# Swaps at a nanobody interface on the acyltransferase YncA

## The starting design and how it sat

The target was the L-amino acid N-acyltransferase YncA from Halobacteria, in a sequence that may be one domain of the protein. The binder was a nanobody of 126 residues. Every structure and every outcome described here was computed by a prediction model, and none has been tested at the bench. Both chains are numbered sequentially from their first residue, so the binder's numbers do not follow an antibody scheme.

Target sequence: MIRNAREDDFPGIRTTVQESWIATYSDYLGTDTVRTHVTSNEFYHSEELKERLADSEGVVLVVDDDAAGIIGYLYLTWDTTASSYLDANEADLRHIYLHPDYYGEGIGTRLLERGLKTLPESIDRVKVLFHPKNDGARAFYAAKNFESSGLLDLDPSKVGMPSSNVDPPEMYVRDLRENPP

Starting binder sequence: QVQLQESGGGLVQAGGSLRLSCAASGGKTNFGVMAWFRQAPGKAREFAAGISRYSDNTDYEDSVKGRFTISRDNAKNTMYLQMNSLKPEDTAVYYCAADRDSEGPFGVFPFFFDYWGKGTQVTVSS

Structure prediction before any mutation:
């Protein structure tokens, strides 16, 4: 069921993430806004997916159901150039999504723990960002031994952005020395 | 580390034109989306224009539509904003922003981009 992604999974990945976004974000971003976004040409574009597969410092996993096809997707990277908030020995849980029809079955936990087991031994912390209104994500990560690091405090001198103009994402962190997978 | 550097700001009379540039360097610069934001004195930073990597899909704030044109040169890792018919209300610090993923018109969240420049001042006199 859980395996490395390949190029012929891309349509199933895109569909799964589209459905997850609609289910998760419509209430606070607006249904029409989310639908327009997830149907755009750039949403989960095949060239970006190819680049994620080619990431030598990353892993892309899928949940492949015999009947339904692709129902889960994860991208985890420890390429320190992938994110401004990623330090050495840290990994970024860039994406984790399930098809909403498969919530509550422990699949998200198994997908996450399988991804964490692929990390190099040198990685000792995993960071994840999520929208502060996403209570489901907050509860999920807290239950999986992630701890709040607060709202992402972007250093204006490094990124040039005043924090007052943005709803900053919430950051959670899992210490893999204390909470190994 | 990735850096975004704006240039081309300055003082111009109303009705005039300016072209802003944003050069990306210092790492992987194959951004899925790039955008210009602006912040007028005493106001919130606001989206002005955005452009995708793959379809040259563009989007504009209503007040600049028809006057501003966003473009990008992927070979030079540079984004541009051509600003025509400038008005005093266009006076602002203009910021370049970028995100590696193109999953939405400007990142996972409407106002979150992972990389930002330090800004360039545009002043439009009457």
């Amino acid at each position: 069921m859980i395996r490395n992604a390949r190029e012929d999974d891309f349509p199933g990945i895109r569909t799964t993430v589209q459905e997850s976004w609609i289910a998760t974000y419509s209430d606070y971003l607006g249904t029409d806004t989310v639908r327009t976004h997830v149907t755009s040409n750039e949403f989960y574009h095949s060239e970006e997916l190819k680049e994620r597969l080619a990431d030598s410092e990353g892993v892309v996993l899928v949940v492949d159901d015999d009947a339904a096809g692709i129902i889960g997707y994860l991208y985890l990277t420890w390429d320190t150039t992938a994110s401004s908030y990623l330090d050495a020995n840290e990994a970024d849980l860039r994406h984790i999504y399930l098809h909403p029809d498969y919530y509550g079955e422990g699949i998200g936990t198994r997908l996450l723990e399988r991804g964490l087991k692929t990390l190099p031994e040198s990685i000792d912390r995993v960071k994840v960002l999520f929208h502060p209104k996403n209570d489901g994500a907050r509860a999920f990560y807290a239950a999986k031994n992630f701890e709040s690091s607060g709202l992402l405090d972007l250093d204006p001198s490094k990124v040039g952005m005043p924090s007052s103009n943005v709803d900053p994402p919430e950051m959670y962190v899992r210490d893999l020395r204390e909470n190994p997978p | 580390q990735v850096q975004l550097q704006e240039s081309g700001g300055g003082l111009v009379q109303a009705g005039g034109s300016l072209r802003l540039s944003c050069a990306a360097s210092g790492g992987k610069t194959n951004f899925g989306v790039m955008a210009w934001f602006r912040q007028a004195p005493g106001k919130a930073r606001e989206f002005a224009a955005g452009i995708s990597r793959y379809s040259d899909n563009t989007d504009y704030e209503d007040s600049v539509k028809g006057r501003f044109t966003i473009s990008r040169d992927n070979a030079k890792n540079t984004m541009y904003l051509q600003m025509n018919s400038l008005k005093p209300e266009d006076t602002a610090v203009y910021y370049c922003a970028a995100d590696r993923d193109s999953e939405g018109p400007f990142g996972v969240f409407p106002f979150f981009f992972d990389y930002w420049g330090k800004g360039t001042q545009v002043t439009v006199s009457s």

In the starting model, the binder's CDR1 and CDR2 faced an acidic stretch of the target. Binder K28 formed a salt bridge with target D79, R53 formed one with E51, and Y54 lay against H45, E47 and E48. The long CDR3 covered more varied ground. Its R100 and Y115 hydrogen-bonded to the backbone of T81, D101 paired with the target's R52 and R94, and D114 sat among S83, S84 and Y85. Phenylalanines 109, 111 and 112 reached H131, V166 and a greasy patch that included L129, L152 and L154. Framework residues R45 and W116 touched the target around G160.

## Step 1: R53→H/S102→A

The first step changed CDR2 residue R53 to histidine and CDR3 residue S102 to alanine. Together the swaps were expected to reduce affinity, so the starting design stayed the best design so far. R53 had held a salt bridge with target E51, while H53 made no steady contact. S102 had hydrogen-bonded through its side chain to E48 and to the backbone of E42; A102 kept only its own backbone's bond to E48. The likely cause is the loss of charged and polar partners on an acidic surface, though the two swaps cannot be separated.

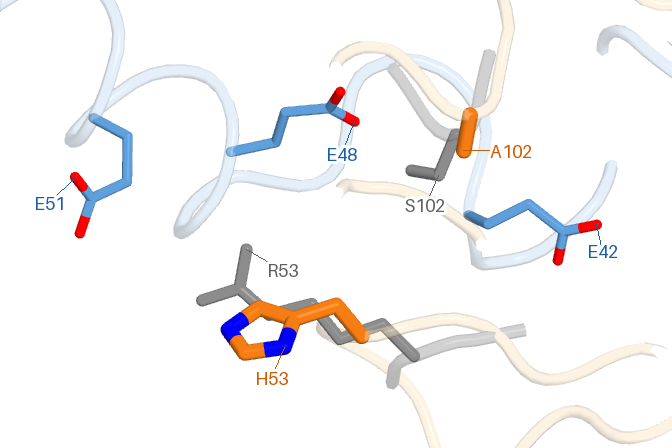
Close-up of R53→H and S102→A near target residues E42, E48 and E51, with the old side chains gray, the new ones orange and the target's residues blue. Each close-up shows one of several predicted models, with close polar atoms joined by dashes; the text follows the consensus of the predictions, so the two can differ.

## Step 2: Y54→N

Here a single CDR2 residue, Y54, became asparagine. Predicted affinity decreased sharply, and the swap was not kept. The tyrosine had lain against the target's H45, E47 and E48. With N54 the model gave no placement reliable enough to read contacts from. Asparagine is smaller and has no aromatic ring, so it probably could not fill the same space.

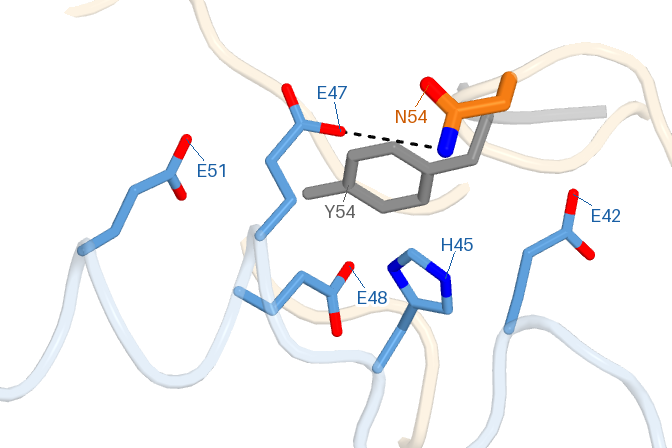
Close-up of Y54→N near target residues H45, E47, E48 and E51.

## Step 3: P105→E/D114→E

Two CDR3 positions received glutamate: P105, which had hardly met target H37, and D114, which sat among S83, S84 and Y85. The pair was predicted to be harmless, with affinity about level, and the starting design was retained. E105 gained a hydrogen bond to H37 but came close to the like-charged E42. E114 kept its side-chain bonds to S84, while R100 and Y115 lost theirs to the backbone of T81. Gains and losses may simply have offset each other.

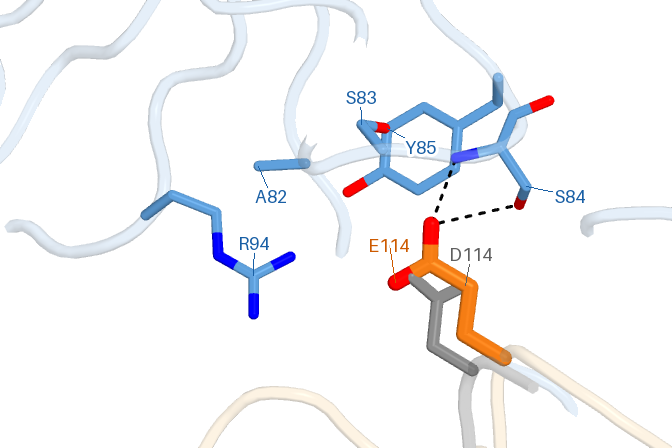
Close-up of D114→E near target residues S83, S84, Y85 and R94.

## Step 4: E103→L/F112→S

In this step E103 became leucine and F112 became serine, both in CDR3. The combination was predicted to be harmful and was dropped. E103 had formed a salt bridge with target R52 but also lay near the like-charged E48; L103 turned instead to V17, W21, F43, Y44 and H95. F112 had covered L129, L152, L154 and P169, and S112 touched nothing steadily. Small, polar serine is a poor match for that greasy patch, which may account for the result, although the whole binder also moved somewhat.

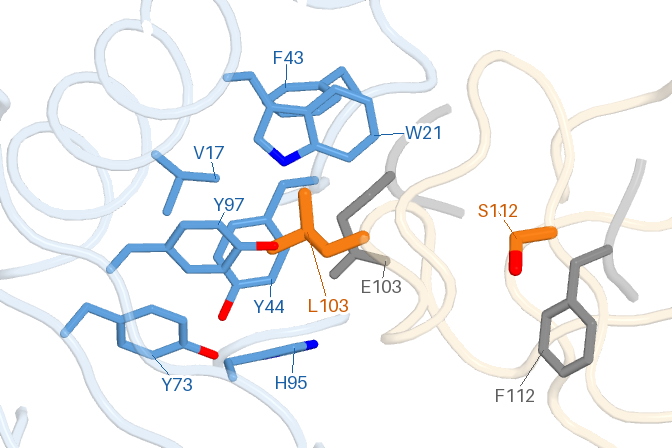
Close-up of E103→L and F112→S near target residues V17, W21, F43, Y44 and H95.

## Step 5: R100→S/F109→L

The next pair, also in CDR3, replaced R100 with serine and F109 with leucine. It was expected to reduce affinity by a large margin, and the starting design remained in place. R100 had hydrogen-bonded to the backbone of T81 and lain against A82, while F109 had rested on H131. The variant had no reliably modelled placement, so its new contacts cannot be read. Serine's lack of charge and reach is a plausible cause, but leucine's share is unknown.

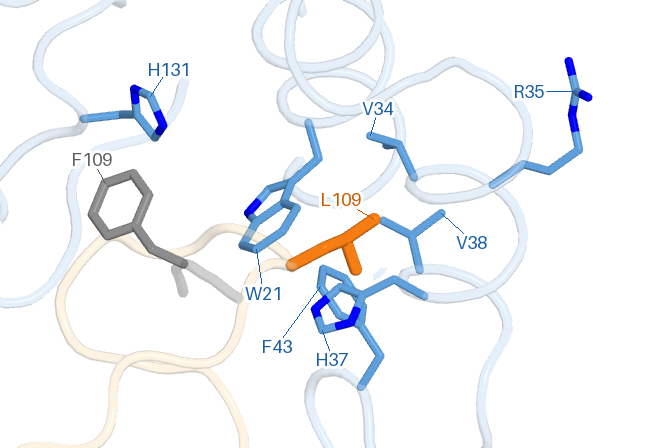
Close-up of F109→L, with the variant laid onto the earlier design's pose, near target residues W21, H37, F43 and H131.

## Step 6: E103→Y/V108→F/D114→H

Three CDR3 swaps came together: E103 to tyrosine, V108 to phenylalanine and D114 to histidine. Predicted affinity was essentially unchanged, and the set was not carried forward. Y103 gave up the salt bridge with R52 and lay against W21. F108, at a position that had made no steady contact, now met W21, L29 and H37. H114 kept only S83 of its former neighbors. New aromatic contact may have paid for the lost polar bonds.

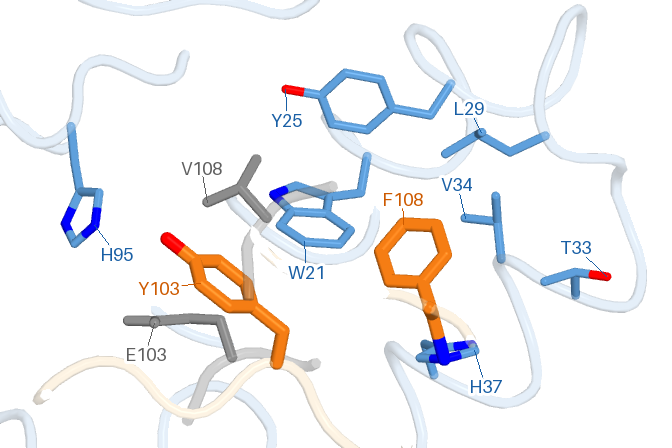
Close-up of E103→Y and V108→F near target residues W21, L29, T33 and H37.

## Step 7: E103→G/D114→E

This step removed the side chain at 103, E103 becoming glycine, and lengthened the acid at 114, D114 becoming glutamate. The pair was predicted to be helpful and became the best design so far. G103 kept its backbone hydrogen bond to H37 but gave up the salt bridge with R52, along with the crowding against E48. E114 still held S84 and added a salt bridge with R94. That new charge pairing may have helped, but the same glutamate had made no such bridge in step 3, so the credit stays shared.

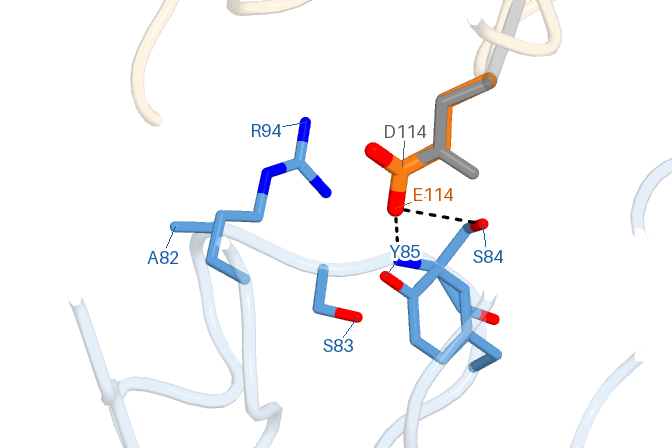
Close-up of D114→E near target residues S83, S84, Y85 and R94.

## Step 8: R53→K/F113→Y/E114→Q

From the new best, R53 became lysine, F113 tyrosine and E114 glutamine. The trio was expected to reduce affinity and was set aside. K53 kept the salt bridge with E51, and residue 113 made no steady contact before or after. The visible change was at 114: neutral Q114 lost both the salt bridge with R94 and the hydrogen bond to S84, leaving only contact with Y85. Loss of the negative charge is the likeliest reason, though not an isolated one.

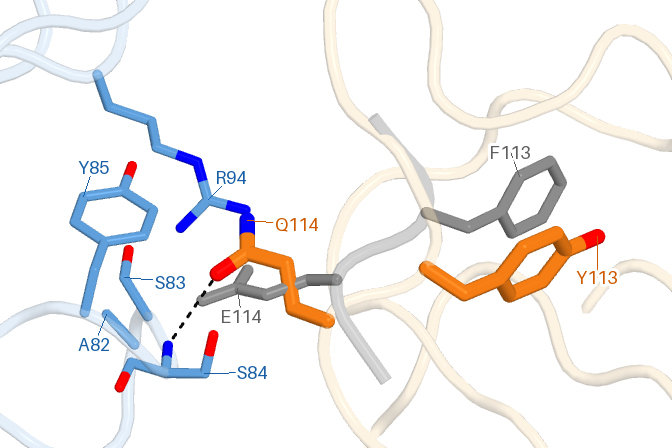
Close-up of F113→Y and E114→Q near target residues S83, S84, Y85 and R94.

## Step 9: Y54→V/F111→W

Y54 in CDR2 became valine, and F111 in CDR3 became tryptophan. The swaps were predicted to be harmless, with no real change in affinity, and the step 7 design was kept. V54 lay against E42, H45, E47 and E48, and W111 reached T33 and V166. Elsewhere the loop gave up some contacts with H37 and S83. Valine, unlike asparagine, is greasy, which may be why this position tolerated it.

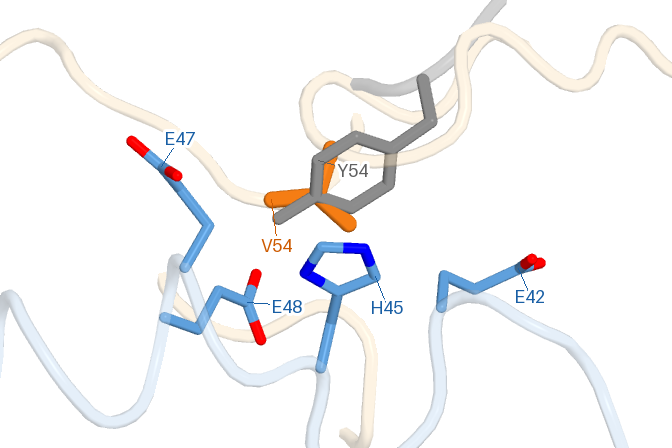
Close-up of Y54→V near target residues E42, H45, E47 and E48.

## Step 10: Y54→N/N57→K/E114→Y

Asparagine returned at position 54, this time with N57→K in CDR2 and E114→Y in CDR3. The trio was predicted to be strongly harmful and went no further. Before the change, Y54 had lain against H45, N57 had hydrogen-bonded to E42, and E114 had held S84 and R94. None of the three new side chains could be placed reliably. The outcome matches that of Y54→N alone, so that swap may again be responsible, but the other two cannot be cleared.

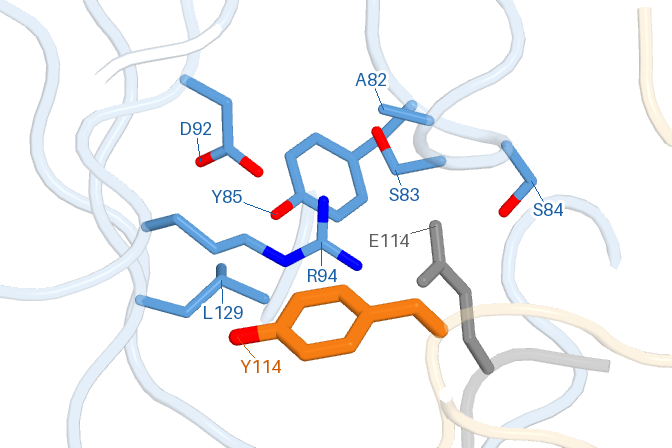
Close-up of E114→Y near target residues S83, S84, Y85, R94 and L129.

## Step 11: Y115→F

A single swap at the end of CDR3 turned Y115 into phenylalanine, removing one hydroxyl group. Predicted affinity increased, and F115 joined the best design so far. The tyrosine had lain against S84; the phenylalanine lay against both S83 and S84. Since only the hydroxyl differs, the site may simply favor a ring without that polar group.

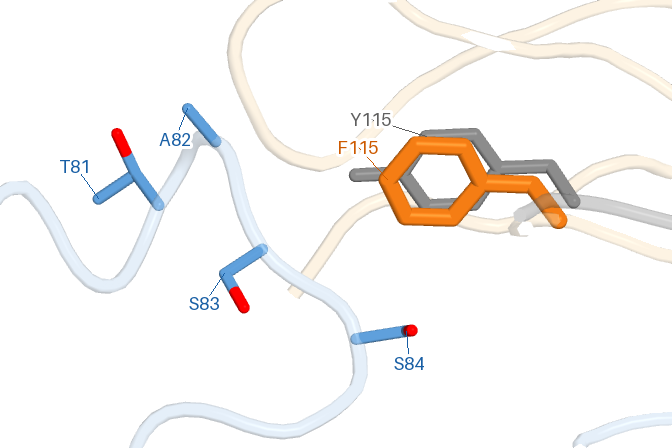
Close-up of Y115→F near target residues T81, A82, S83 and S84.

## Step 12: G32→Y/S55→N/D101→S

One swap fell in each loop: G32 to tyrosine, S55 to asparagine and D101 to serine. Together they were expected to reduce affinity, and the step 11 design stood. Y32 gained contact with E42 and E48, but N55 lost the hydrogen bond S55 had made to E42. D101 had formed salt bridges with R52 and R94, and S101 kept only a hydrogen bond to R94. Giving up a negative charge between two arginines is the most plausible cause.

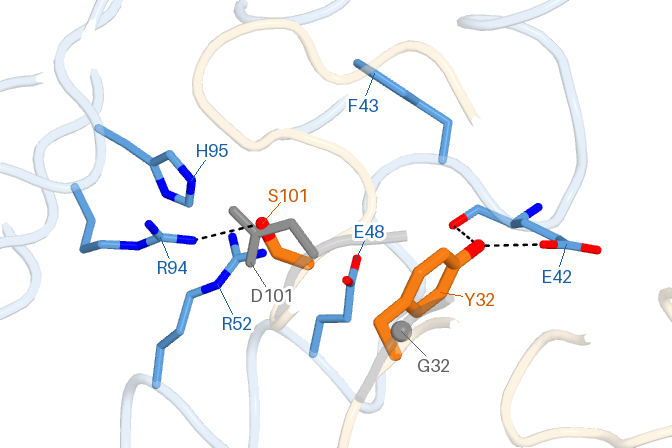
Close-up of G32→Y and D101→S near target residues E42, E48, R52, R94 and H95.

## Step 13: N30→R/G103→L

N30 in CDR1 became arginine, and G103 in CDR3 became leucine. The pair was predicted to be harmful and was not adopted. R30 replaced a hydrogen bond to E51 with a salt bridge, and L103 gained V17, W21, F43 and Y44 while losing the backbone bond to H37. On paper these gains look favorable, so the contacts do not explain the result.

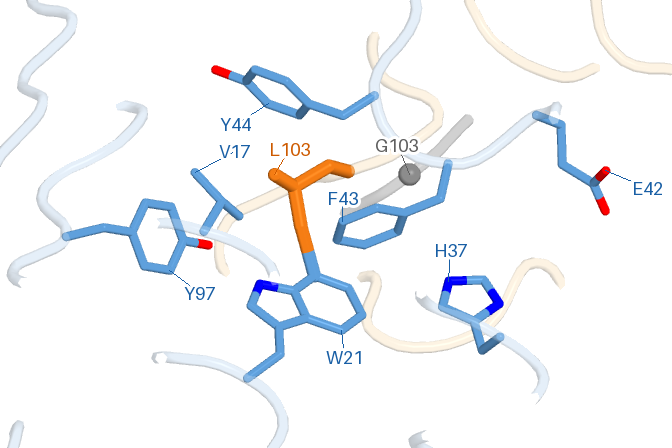
Close-up of G103→L near target residues V17, W21, H37, F43 and Y44.

## Step 14: K28→L/G32→Y/E114→L

K28 and G32 in CDR1 became leucine and tyrosine, and E114 in CDR3 became leucine. Predicted affinity decreased by a large margin, leaving the step 11 design unchanged. K28 had paired with D79, and L28 hardly met the target. Y32 again found E42, but L114 lost both side-chain hydrogen bonds to S84. Two charged side chains had given way to greasy ones in polar surroundings, which probably hurt.

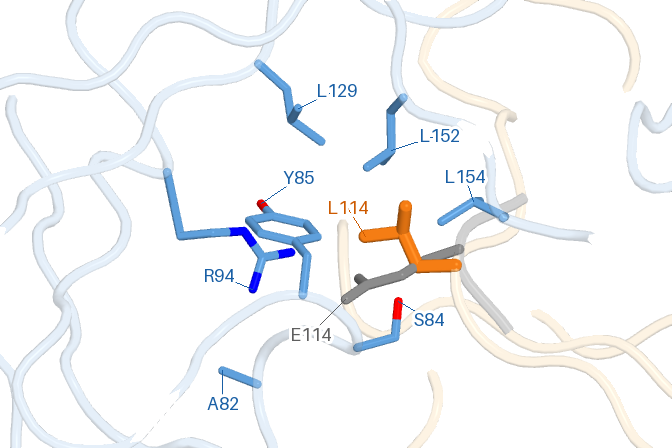
Close-up of E114→L near target residues S84, Y85, R94, L129 and L154.

## Step 15: G32→D/R100→Y

This pair put aspartate at G32 and tyrosine at R100. It was predicted to be severely harmful and was discarded. D32 came close to the like-charged E48 and E51. R100 had formed a salt bridge with D92 and hydrogen bonds to Y85 and the backbone of A82; Y100 merely lay against A82. Charge offers a likely reason at both positions: repulsion at one, a lost partner at the other.

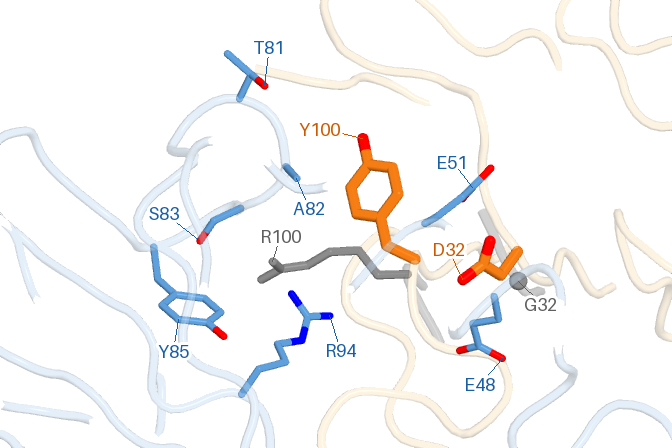
Close-up of G32→D and R100→Y near target residues E48, E51, A82, Y85 and R94.

## Step 16: G32→Q/S52→Y/S55→T

G32 in CDR1 became glutamine, while S52 and S55 in CDR2 became tyrosine and threonine. The trio is expected to enhance affinity, and it became the best design so far. Q32 lay against E48 and hydrogen-bonded to E51, and Y52 covered E42, which S52 had hardly met. T55 gave up a hydrogen bond to E42 but rested on N41 and E42. Larger, uncharged side chains may suit this acidic surface, though no single swap can claim the gain.

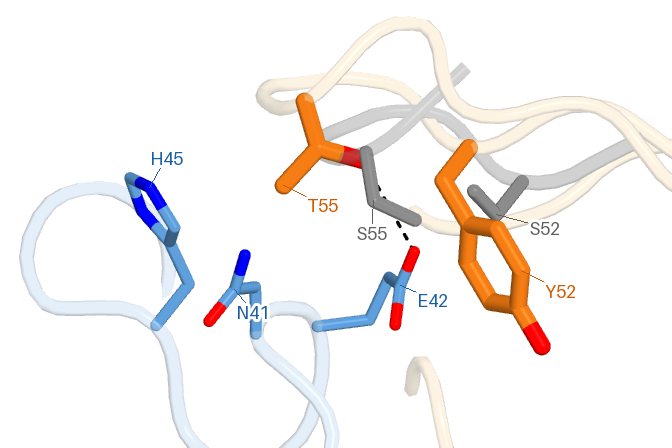
Close-up of S52→Y and S55→T near target residues N41, E42 and H45.

## Step 17: F115→Y

The last step put tyrosine back at position 115 of the improved design. Predicted affinity decreased, so F115 was retained. Y115 still lay against S83 and S84 and even gained a hydrogen bond to the backbone of A82, while R100 lost its bond to Y85. The extra bond evidently did not compensate in the prediction, in line with a preference for the plain ring.

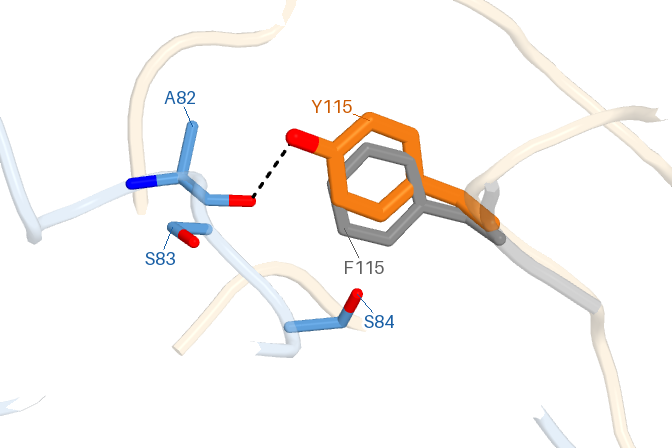
Close-up of F115→Y near target residues A82, S83 and S84.

## The final design

The design from step 16 was the overall best, with a predicted affinity far above that of the start. It carried G32→Q, S52→Y, S55→T, E103→G, D114→E and Y115→F.

Final binder sequence: QVQLQESGGGLVQAGGSLRLSCAASGGKTNFQVMAWFRQAPGKAREFAAGIYRYTDNTDYEDSVKGRFTISRDNAKNTMYLQMNSLKPEDTAVYYCAADRDSGGPFGVFPFFFEFWGKGTQVTVSS

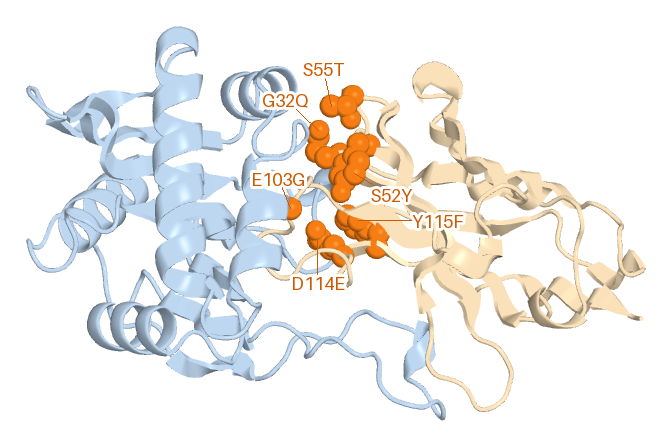
The whole final complex, with the target pale blue, the binder pale orange and the side chains that differ from the start shown as orange spheres.

## What this target wants from a binder

The predictions favor a binder that matches the target's charges. Against the acidic surface around E42, E47, E48 and E51, they favor a positive side chain at 53 and uncharged, contact-making ones at 32, 52 and 55. Glutamine at 32 came with a gain, whereas tyrosine and aspartate there appeared only in losing sets. K28, facing D79, and R100, facing D92, look worth keeping, since every set that replaced them did far worse. Position 54 needs a side chain with greasy bulk: asparagine alone was strongly harmful, while valine was tolerated.

Where the target turns basic, at R52 and R94, the predictions favor acids at 101 and 114. Glutamine, tyrosine and leucine at 114 all appeared in losing sets, though never alone. Position 115 gives the clearest lesson, because single swaps in both directions favored phenylalanine over tyrosine. Glycine suited 103 in the winning pair, while leucine there lost twice, each time in company. An aromatic at 112 seems suited to the greasy patch near L129 and P169.

The main things to avoid are a negative charge at 32, small polar residues at 54, and the loss of a charge that already has a partner. Extra contacts alone are a weak guide, since some swaps that added them were still predicted to be harmful.